Redesigning a Three-Helix Minibinder Against a Bacteroidales Arm DNA-Binding Domain-Containing Protein

The target is an Arm DNA-binding domain-containing protein from Bacteroidales, and the sequence used here may be only one domain of it. The binder is a minibinder of 77 residues, built from three helices.

Target sequence: MSRSTFKVLFYVNGSKEKDGIVPIMGRVTINGTVSQFSCKQSIPKTLWDVKGNKAKGKGKEARDINLVLDNIKAQIIKHYQRISDREAFVTAEMLRNAYWKSHSTLTLLAKQDLPTLAII

Starting design: DEFVEGISALLDAAEKDPSPEMLLHLMIMLIIMAMVLNEAAAAGLEDSEETKEYRRLYNEYDKRFDEIRARYKAAQQ

Predicted starting complex, target first:
Amino acid sequence: MSRSTFKVLFYVNGSKEKDGIVPIMGRVTINGTVSQFSCKQSIPKTLWDVKGNKAKGKGKEARDINLVLDNIKAQIIKHYQRISDREAFVTAEMLRNAYWKSHSTLTLLAKQDLPTLAII
Amino acid sequence: DEFVEGISALLDAAEKDPSPEMLLHLMIMLIIMAMVLNEAAAAGLEDSEETKEYRRLYNEYDKRFDEIRARYKAAQQ
């Protein structure tokens, strides 16, 4: 029985450059199945560290982008590791269920609309 | 389905009053949907009715997220 394999990395899509700005993409690999996604962030091409797979420099923009990327990676790795401690294989559906279990409280709070008082 | 209902509810809330925390959670949930779809495709289930409906929902939710994100960024300038 093979152990599950897992990899997460970020990169920029240079083919979508506009005015020196490139979108940041992510790639997750689980058991050889690759999922690519947009990180919904864009960065000046000159601020991207190709070898380090992150924003470079000490400015606020670089720190804010790296914080978002680090949070995405940390959440995926956290749930992957929790499942892999108990299971021989990790699937995307297991990650979905684990993430939902951990974060359903935030979603439930978002479903609570503040009541609008009726004006008689 | 609870997961899908959760994304829909969070999108509705974020359309009214987004926060950085909501947007981050939405991004991660959409990434997970993409991973589920790619896993289904790898298993040969891309043409199943369930996978096609999940793909349709993913495309809708991803587009709605892009619109919310764009409005949020515009408001921050």

Nothing here was tested at the bench: the structures and the outcomes alike are computed by a structure prediction model.

In the starting pose, helix 2 of the binder fills the middle of the interface. Its residues Leu24, Met27, Ile28, Ile31 and Ile32 lie against target helix residues such as Asn71, Ile72, Gln75, Arg96 and Tyr99. Farther along, Met35, Asn38 and Glu39 reach target strand residues Val28 and Ser35 and the start of the helix at Ala92. Helix 1 touches Arg96 and Trp100 through Phe3 and Glu2. Helix 3 sits over the target's Lys40, where Asp62 and Asp66 form salt bridges, Phe65 packs, and the Arg69 side chain hydrogen-bonds to the backbone. Each variant below is made from the best design so far and compared with it.

1. The first variant puts tyrosine in place of Phe3, on helix 1, and serine in place of Asp62, on helix 3. It is inferior by the score, and by a wide margin, so the starting design stands. Before the change, Phe3 packs against the target's Arg96 and Asp62 makes a salt bridge with Lys40. Afterwards the model settles on no reliable placement, so the new contacts can't be read. Serine has no charge to offer Lys40, which may contribute, but the two mutations were not separated.

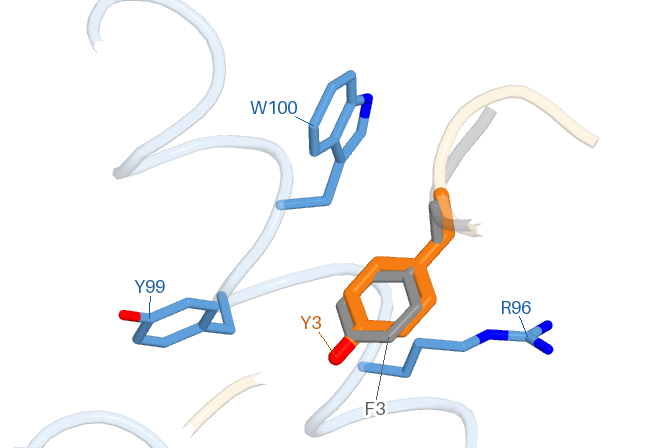
Tyrosine in place of Phe3, with the variant laid onto the earlier pose, near target residues Arg96, Tyr99 and Trp100; the old side chain is gray, the new one orange and the target's residues blue. Here and below, any dashes link polar atoms that lie close in one sampled model; some don't hold up in repeat predictions, and the text doesn't count them.

2. Next comes tyrosine in place of Val36, on helix 2. By the score this variant is inferior, and the starting design is kept. Val36 nestles against the target's Ala92, Glu93 and Arg96; Tyr36 keeps the last two but loses Ala92, and the whole pose shifts. New contacts from Leu10 to Leu109 and from Leu23 to Ile120 do not make up for this. The likely reason is size: the larger side chain seems not to fit without moving the binder.

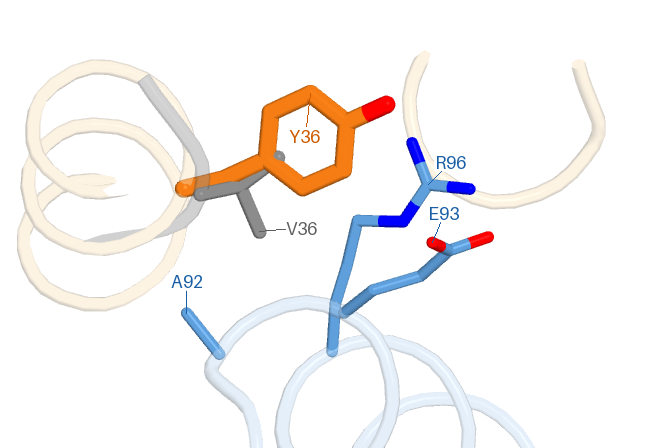
Tyrosine in place of Val36, near target residues Ala92, Glu93 and Arg96.

3. Aspartate in place of Asn38, on helix 2, is combined with glutamine in place of Arg69, on helix 3. The pair is superior by the score and becomes the best design so far. The contacts hardly change: residue 38 still hydrogen-bonds to the target's Ser35 and packs on it, and the side chain of residue 69 still hydrogen-bonds to the backbone of Lys40. Leu10 also gains a contact with Thr107. Removing a positive charge beside Lys40 may help, but the gain can't be assigned to either mutation.

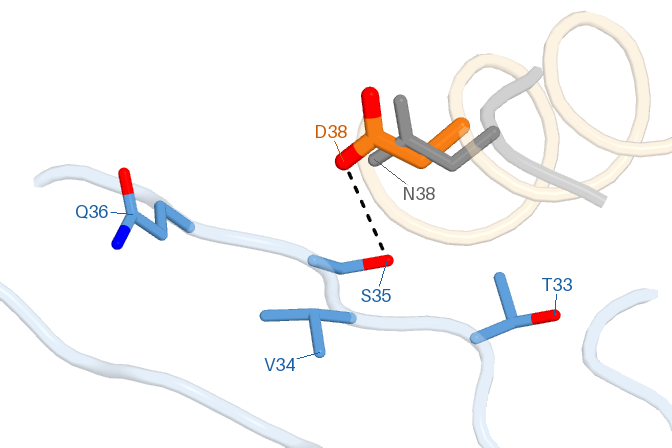
Aspartate in place of Asn38, near target residues Thr33, Val34, Ser35 and Gln36.

4. With phenylalanine in place of Leu10, on helix 1, and glutamate in place of Asp38, the variant is level with the best design so far by the score, and is not carried forward. Phe10 trades Thr107 of the target for Trp100 and Leu106. Glu38 still packs on Ser35 but no longer hydrogen-bonds to it. Glutamate keeps the negative charge on a longer side chain; any small effects of the two mutations could be offsetting each other.

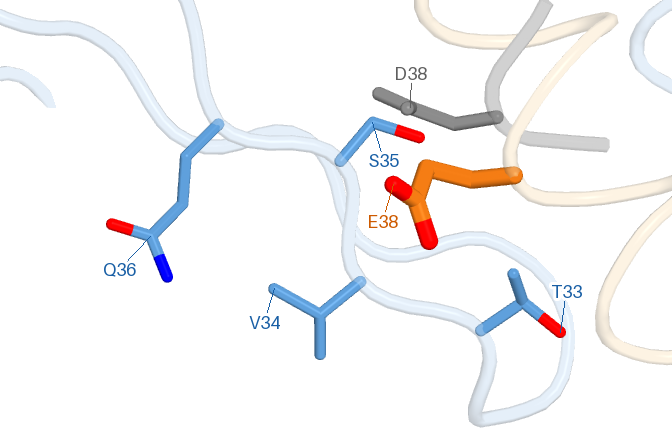
Glutamate in place of Asp38, near target residues Thr33, Val34, Ser35 and Gln36.

5. Leucine in place of Ile28 and alanine in place of Asp38, both on helix 2, make a variant that is far inferior by the score. The best design so far is unchanged. Leu28 keeps the target's Ile72 and Gln75 but loses Tyr99, while Ala38 gives up the hydrogen bond to Ser35 and makes only slight contact there. The pose moves, and Glu2, Leu10 and Leu24 lose their contacts with Trp100, Thr107 and Asn71. Alanine is too small and nonpolar to replace aspartate's hydrogen bond, though the leucine may matter as much.

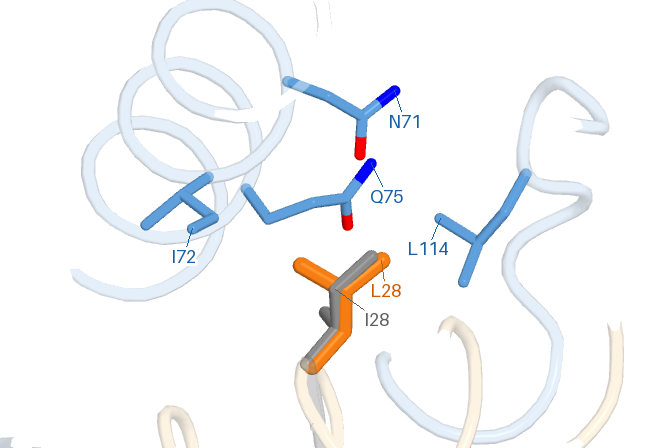
Leucine in place of Ile28, with the old binder laid onto the new pose, near target residues Asn71, Ile72, Gln75 and Leu114.

6. Methionine in place of Leu24, near the start of helix 2, leaves the variant even with the best design so far by the score, which is retained. Leu24 packs on the target's Asn71; Met24 does too, and also reaches Val68. Nearby, Met27 gains Ile72 as Ile28 loses it. Both side chains are nonpolar and similar in bulk, which probably explains why the exchange is tolerated.

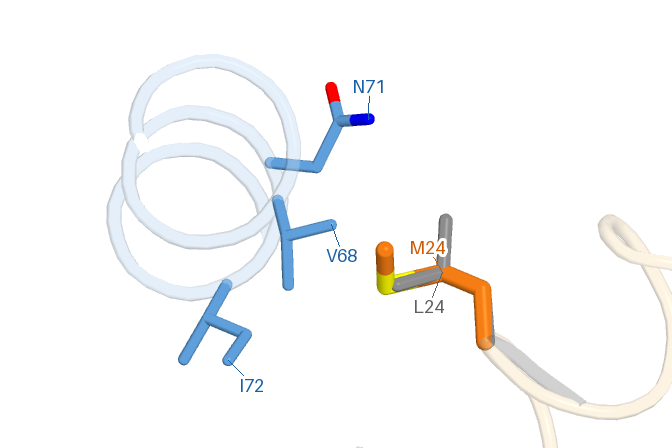
Methionine in place of Leu24, near target residues Val68, Asn71 and Ile72.

7. Valine in place of Ile31, at the middle of helix 2, gives no meaningful difference by the score, and the earlier design is kept. Ile31 sits against the target's Phe37 and Ile72, whereas the shorter Val31 holds only Phe37. Ala42 picks up a contact with Thr33. The smaller side chain is still nonpolar, and that may be enough here.

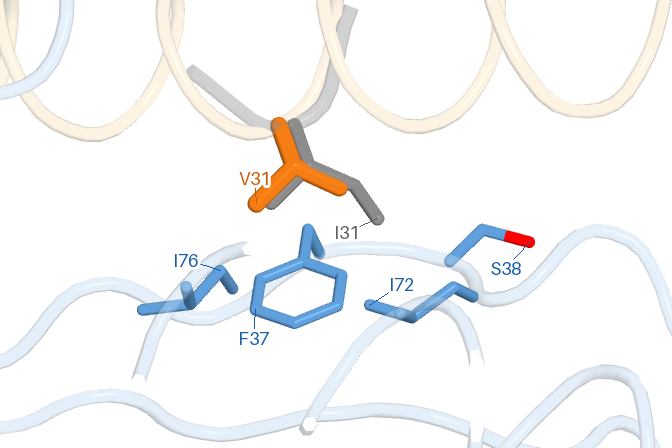
Valine in place of Ile31, near target residues Phe37, Ser38, Ile72 and Ile76.

8. Here phenylalanine in place of Ile31 is joined by isoleucine in place of Glu39, one turn or so after position 35 on helix 2. The variant is inferior by the score, again by a large margin, and is dropped. Phe31 packs on the target's Val28, Phe37 and Ile76 but leaves Ile72. Ile39 touches Thr33 and Ala92, without the hydrogen bond that Glu39 makes to the backbone of Ala92. The pose shifts, and Leu10, Leu24 and Ile28 each lose a contact. The added bulk at position 31 may force the shift, but the pair leaves that open.

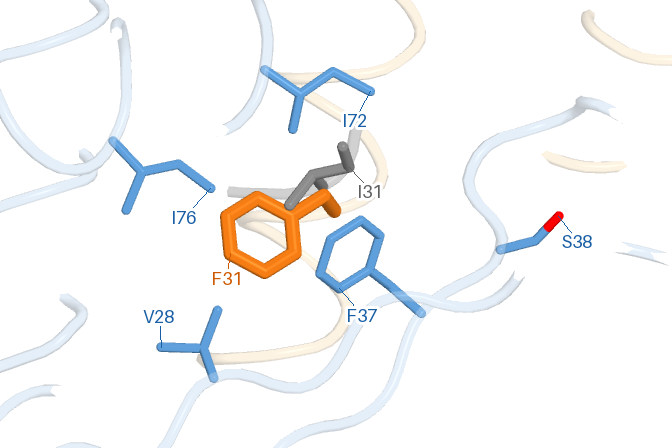
Phenylalanine in place of Ile31, near target residues Val28, Phe37, Ser38, Ile72 and Ile76.

9. A single mutation, phenylalanine in place of Ile32 on helix 2, is superior by the score and sets a new best design so far. Ile32 packs on the target's Arg96 and Tyr99; Phe32 keeps both and adds Ile76 and Leu95. Asp38 now hydrogen-bonds to the backbone of Gln36 instead of to Ser35, and Ile28 loses Ile72. The larger aromatic side chain probably helps by covering more nonpolar surface.

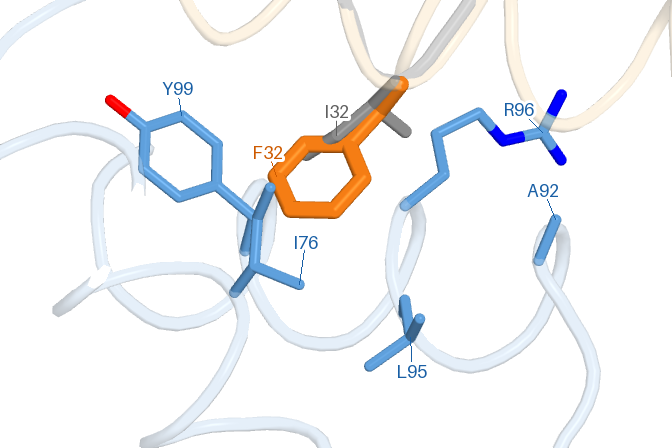
Phenylalanine in place of Ile32, near target residues Ile76, Ala92, Leu95, Arg96 and Tyr99.

10. Asparagine in place of Ala42, toward the end of helix 2, yields a variant on a par with the best design so far by the score, so the alanine stays. Ala42 packs on the target's Thr33, and Asn42 does the same while adding a hydrogen bond to it. The extra bond brings no visible predicted gain, perhaps because a polar side chain gives up water to make it.

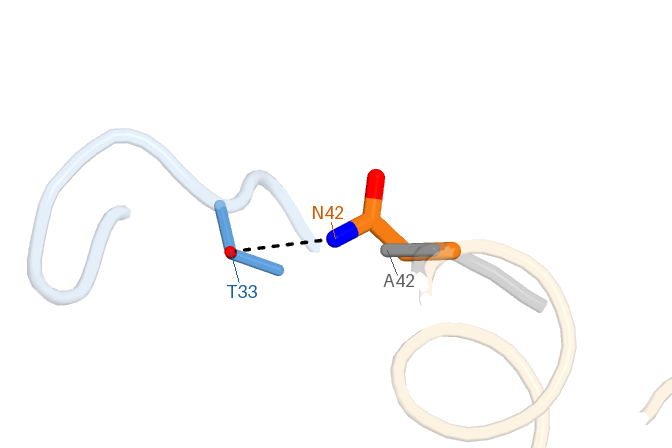
Asparagine in place of Ala42, near target residue Thr33.

11. When alanine stands in place of Glu39, the score cannot tell the variant from the best design so far, which is kept. Glu39 packs on the target's Thr91 and Ala92 and hydrogen-bonds to the backbone of Ala92. Ala39 has only faint contact with Thr33 and Ala92. So much lost contact with so little effect suggests that the glutamate's interactions add little to predicted binding.

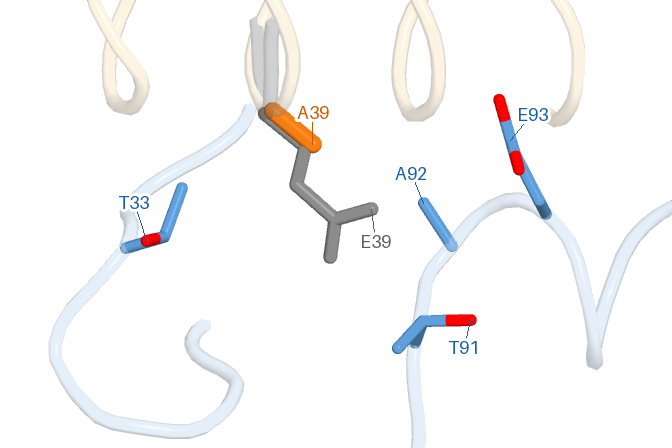
Alanine in place of Glu39, near target residues Thr33, Thr91, Ala92 and Glu93.

12. Valine in place of Met22, at the start of helix 2, is neither superior nor inferior by the score, and the methionine remains. Neither side chain holds a lasting contact with the target, so a neutral result is what one would expect.

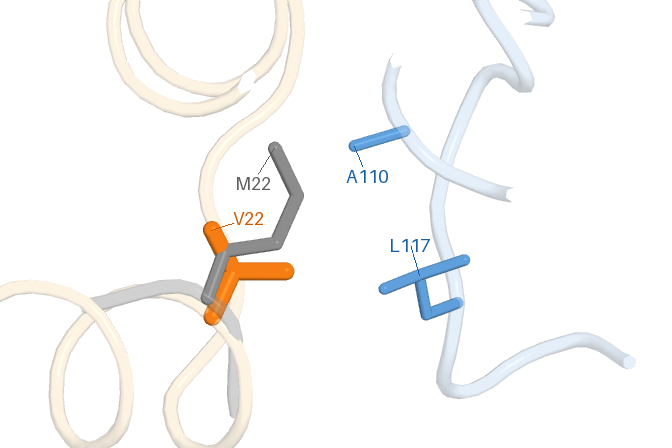
Valine in place of Met22, near target residues Ala110 and Leu117.

13. Valine in place of Ile31 returns, now with glutamate in place of Gln69 on helix 3. By the score the variant matches the best design so far and does not replace it. Val31 again keeps the target's Phe37 and loses Ile72. Glu69 loses the hydrogen bond to the backbone of Lys40 and only grazes that residue. A negative charge near a lysine should be acceptable, which may be why the loss costs nothing visible.

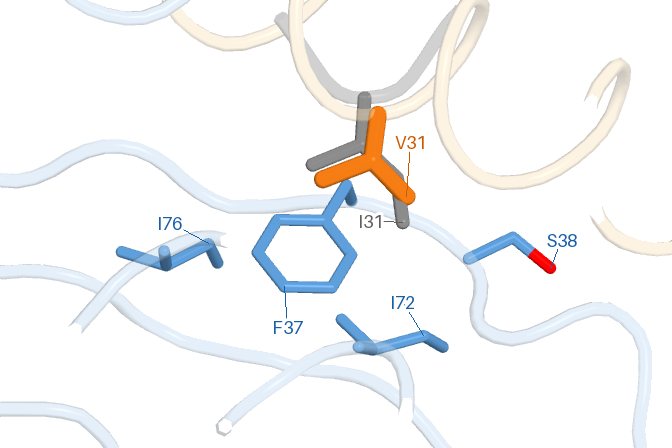
Valine in place of Ile31, in the variant that also carries glutamate in place of Gln69, near target residues Phe37, Ser38, Ile72 and Ile76.

14. Asparagine in place of both Glu39 and Gln69 also comes out equal by the score, and the best design so far stands. Asn39 retains the hydrogen bond to the backbone of the target's Ala92 and packs on that residue, but loses Thr91. Asn69, shorter than glutamine, drops its hydrogen bond to Lys40 and makes only marginal contact. Neither loss appears to matter much, at least in this combination.

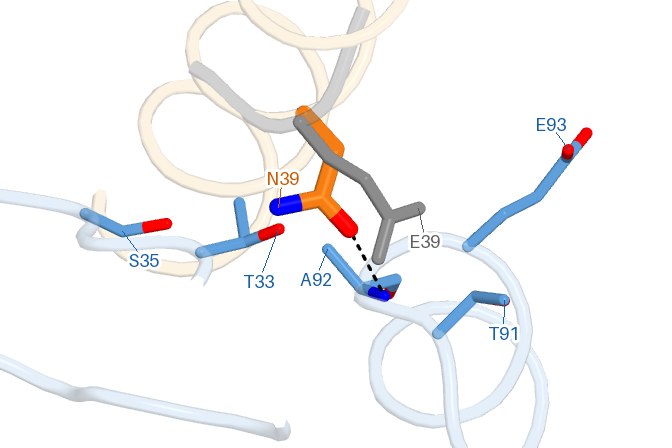
Asparagine in place of Glu39, near target residues Thr33, Ser35, Thr91, Ala92 and Glu93.

15. Lysine in place of Glu2, near the start of helix 1, and glutamine in place of Lys73, on helix 3, together leave the score essentially where it was; neither is carried forward. Glu2 packs on the target's Trp100, while Lys2 scarcely meets it. Lys73 has a slight contact with Lys40, and Gln73 has none that lasts. Both sites lie at the edge of the interface, which fits the small effect.

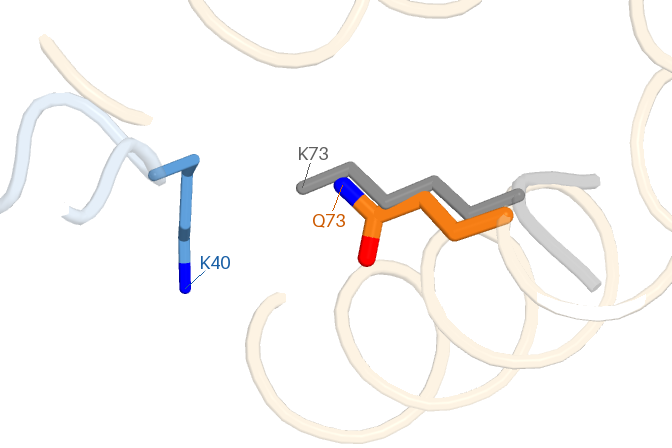
Glutamine in place of Lys73, near target residue Lys40.

16. Alanine in place of Met35, on helix 2, is another variant with no clear change by the score, and the methionine is kept. Met35 packs on the target's Val28 and Ser35; Ala35 makes only light contact with Ile30, Ser35 and Ala92. Asp38 returns to hydrogen-bonding with Ser35, and Glu39 bonds to the backbone of Glu93 but sits near its like charge. These small rearrangements may balance the lost bulk.

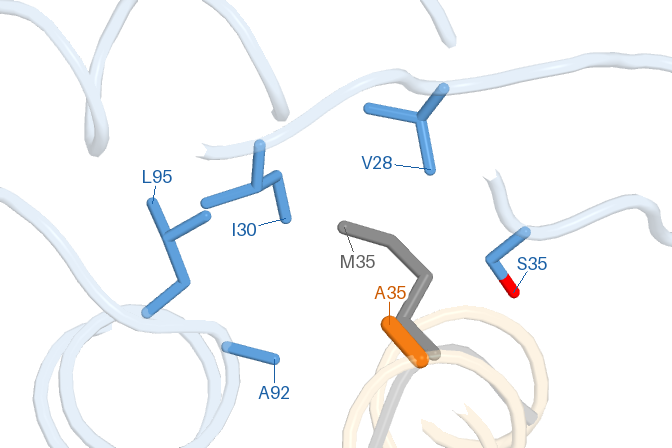
Alanine in place of Met35, near target residues Val28, Ile30, Ser35, Ala92 and Leu95.

The overall best is therefore the design from variant 9, which carries Asp38, Gln69 and Phe32. It is far superior to the starting design by the score, and its predicted interface is confident.

Final design: DEFVEGISALLDAAEKDPSPEMLLHLMIMLIFMAMVLDEAAAAGLEDSEETKEYRRLYNEYDKRFDEIQARYKAAQQ

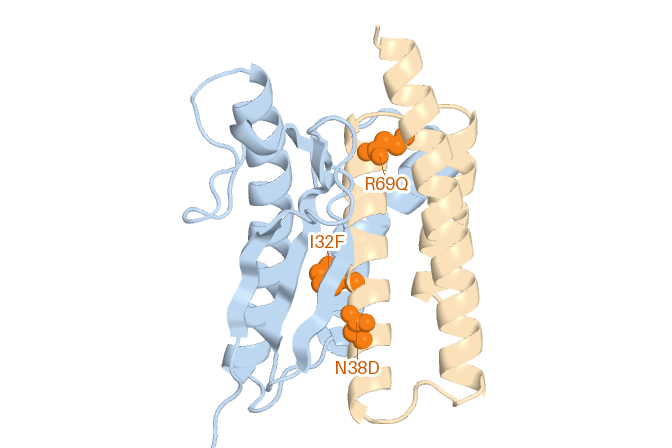
The whole final complex, with the target in pale blue, the binder in pale orange, and the side chains that differ from the start shown as orange spheres.

What this target wants from a binder, as far as the predictions show, is a mostly nonpolar helix laid across its own helices and the neighboring strand. The clearest lesson is at position 32, where a large aromatic side chain is favored over isoleucine among Ile76, Leu95, Arg96 and Tyr99. Position 36 favors a small nonpolar residue beside Ala92, and tyrosine there is disfavored. At position 31, isoleucine and valine serve equally well against Phe37; phenylalanine is best avoided, though it was tried only alongside a change at position 39.

Near Ser35 and Gln36, position 38 seems to suit a polar or acidic side chain. Aspartate arrived with a gain and alanine with a large loss, but each came with a second mutation. Keeping Ile28, Phe3 and Asp62 is also the cautious choice, since changes there appeared only in pairs that fared badly. Around Lys40, acidic and neutral side chains look suitable, and swapping Arg69 for glutamine was part of a favorable pair.

Other positions are forgiving. Leu24, Met35 and Ala42 each accept the one replacement tried, and position 39 accepts alanine, though isoleucine there belonged to a failed pair. The predictions favor spending effort on well-filled nonpolar contacts in the center, and avoiding bulk that shifts the pose. An added hydrogen bond at the edge, as at position 42, should not be expected to help by itself.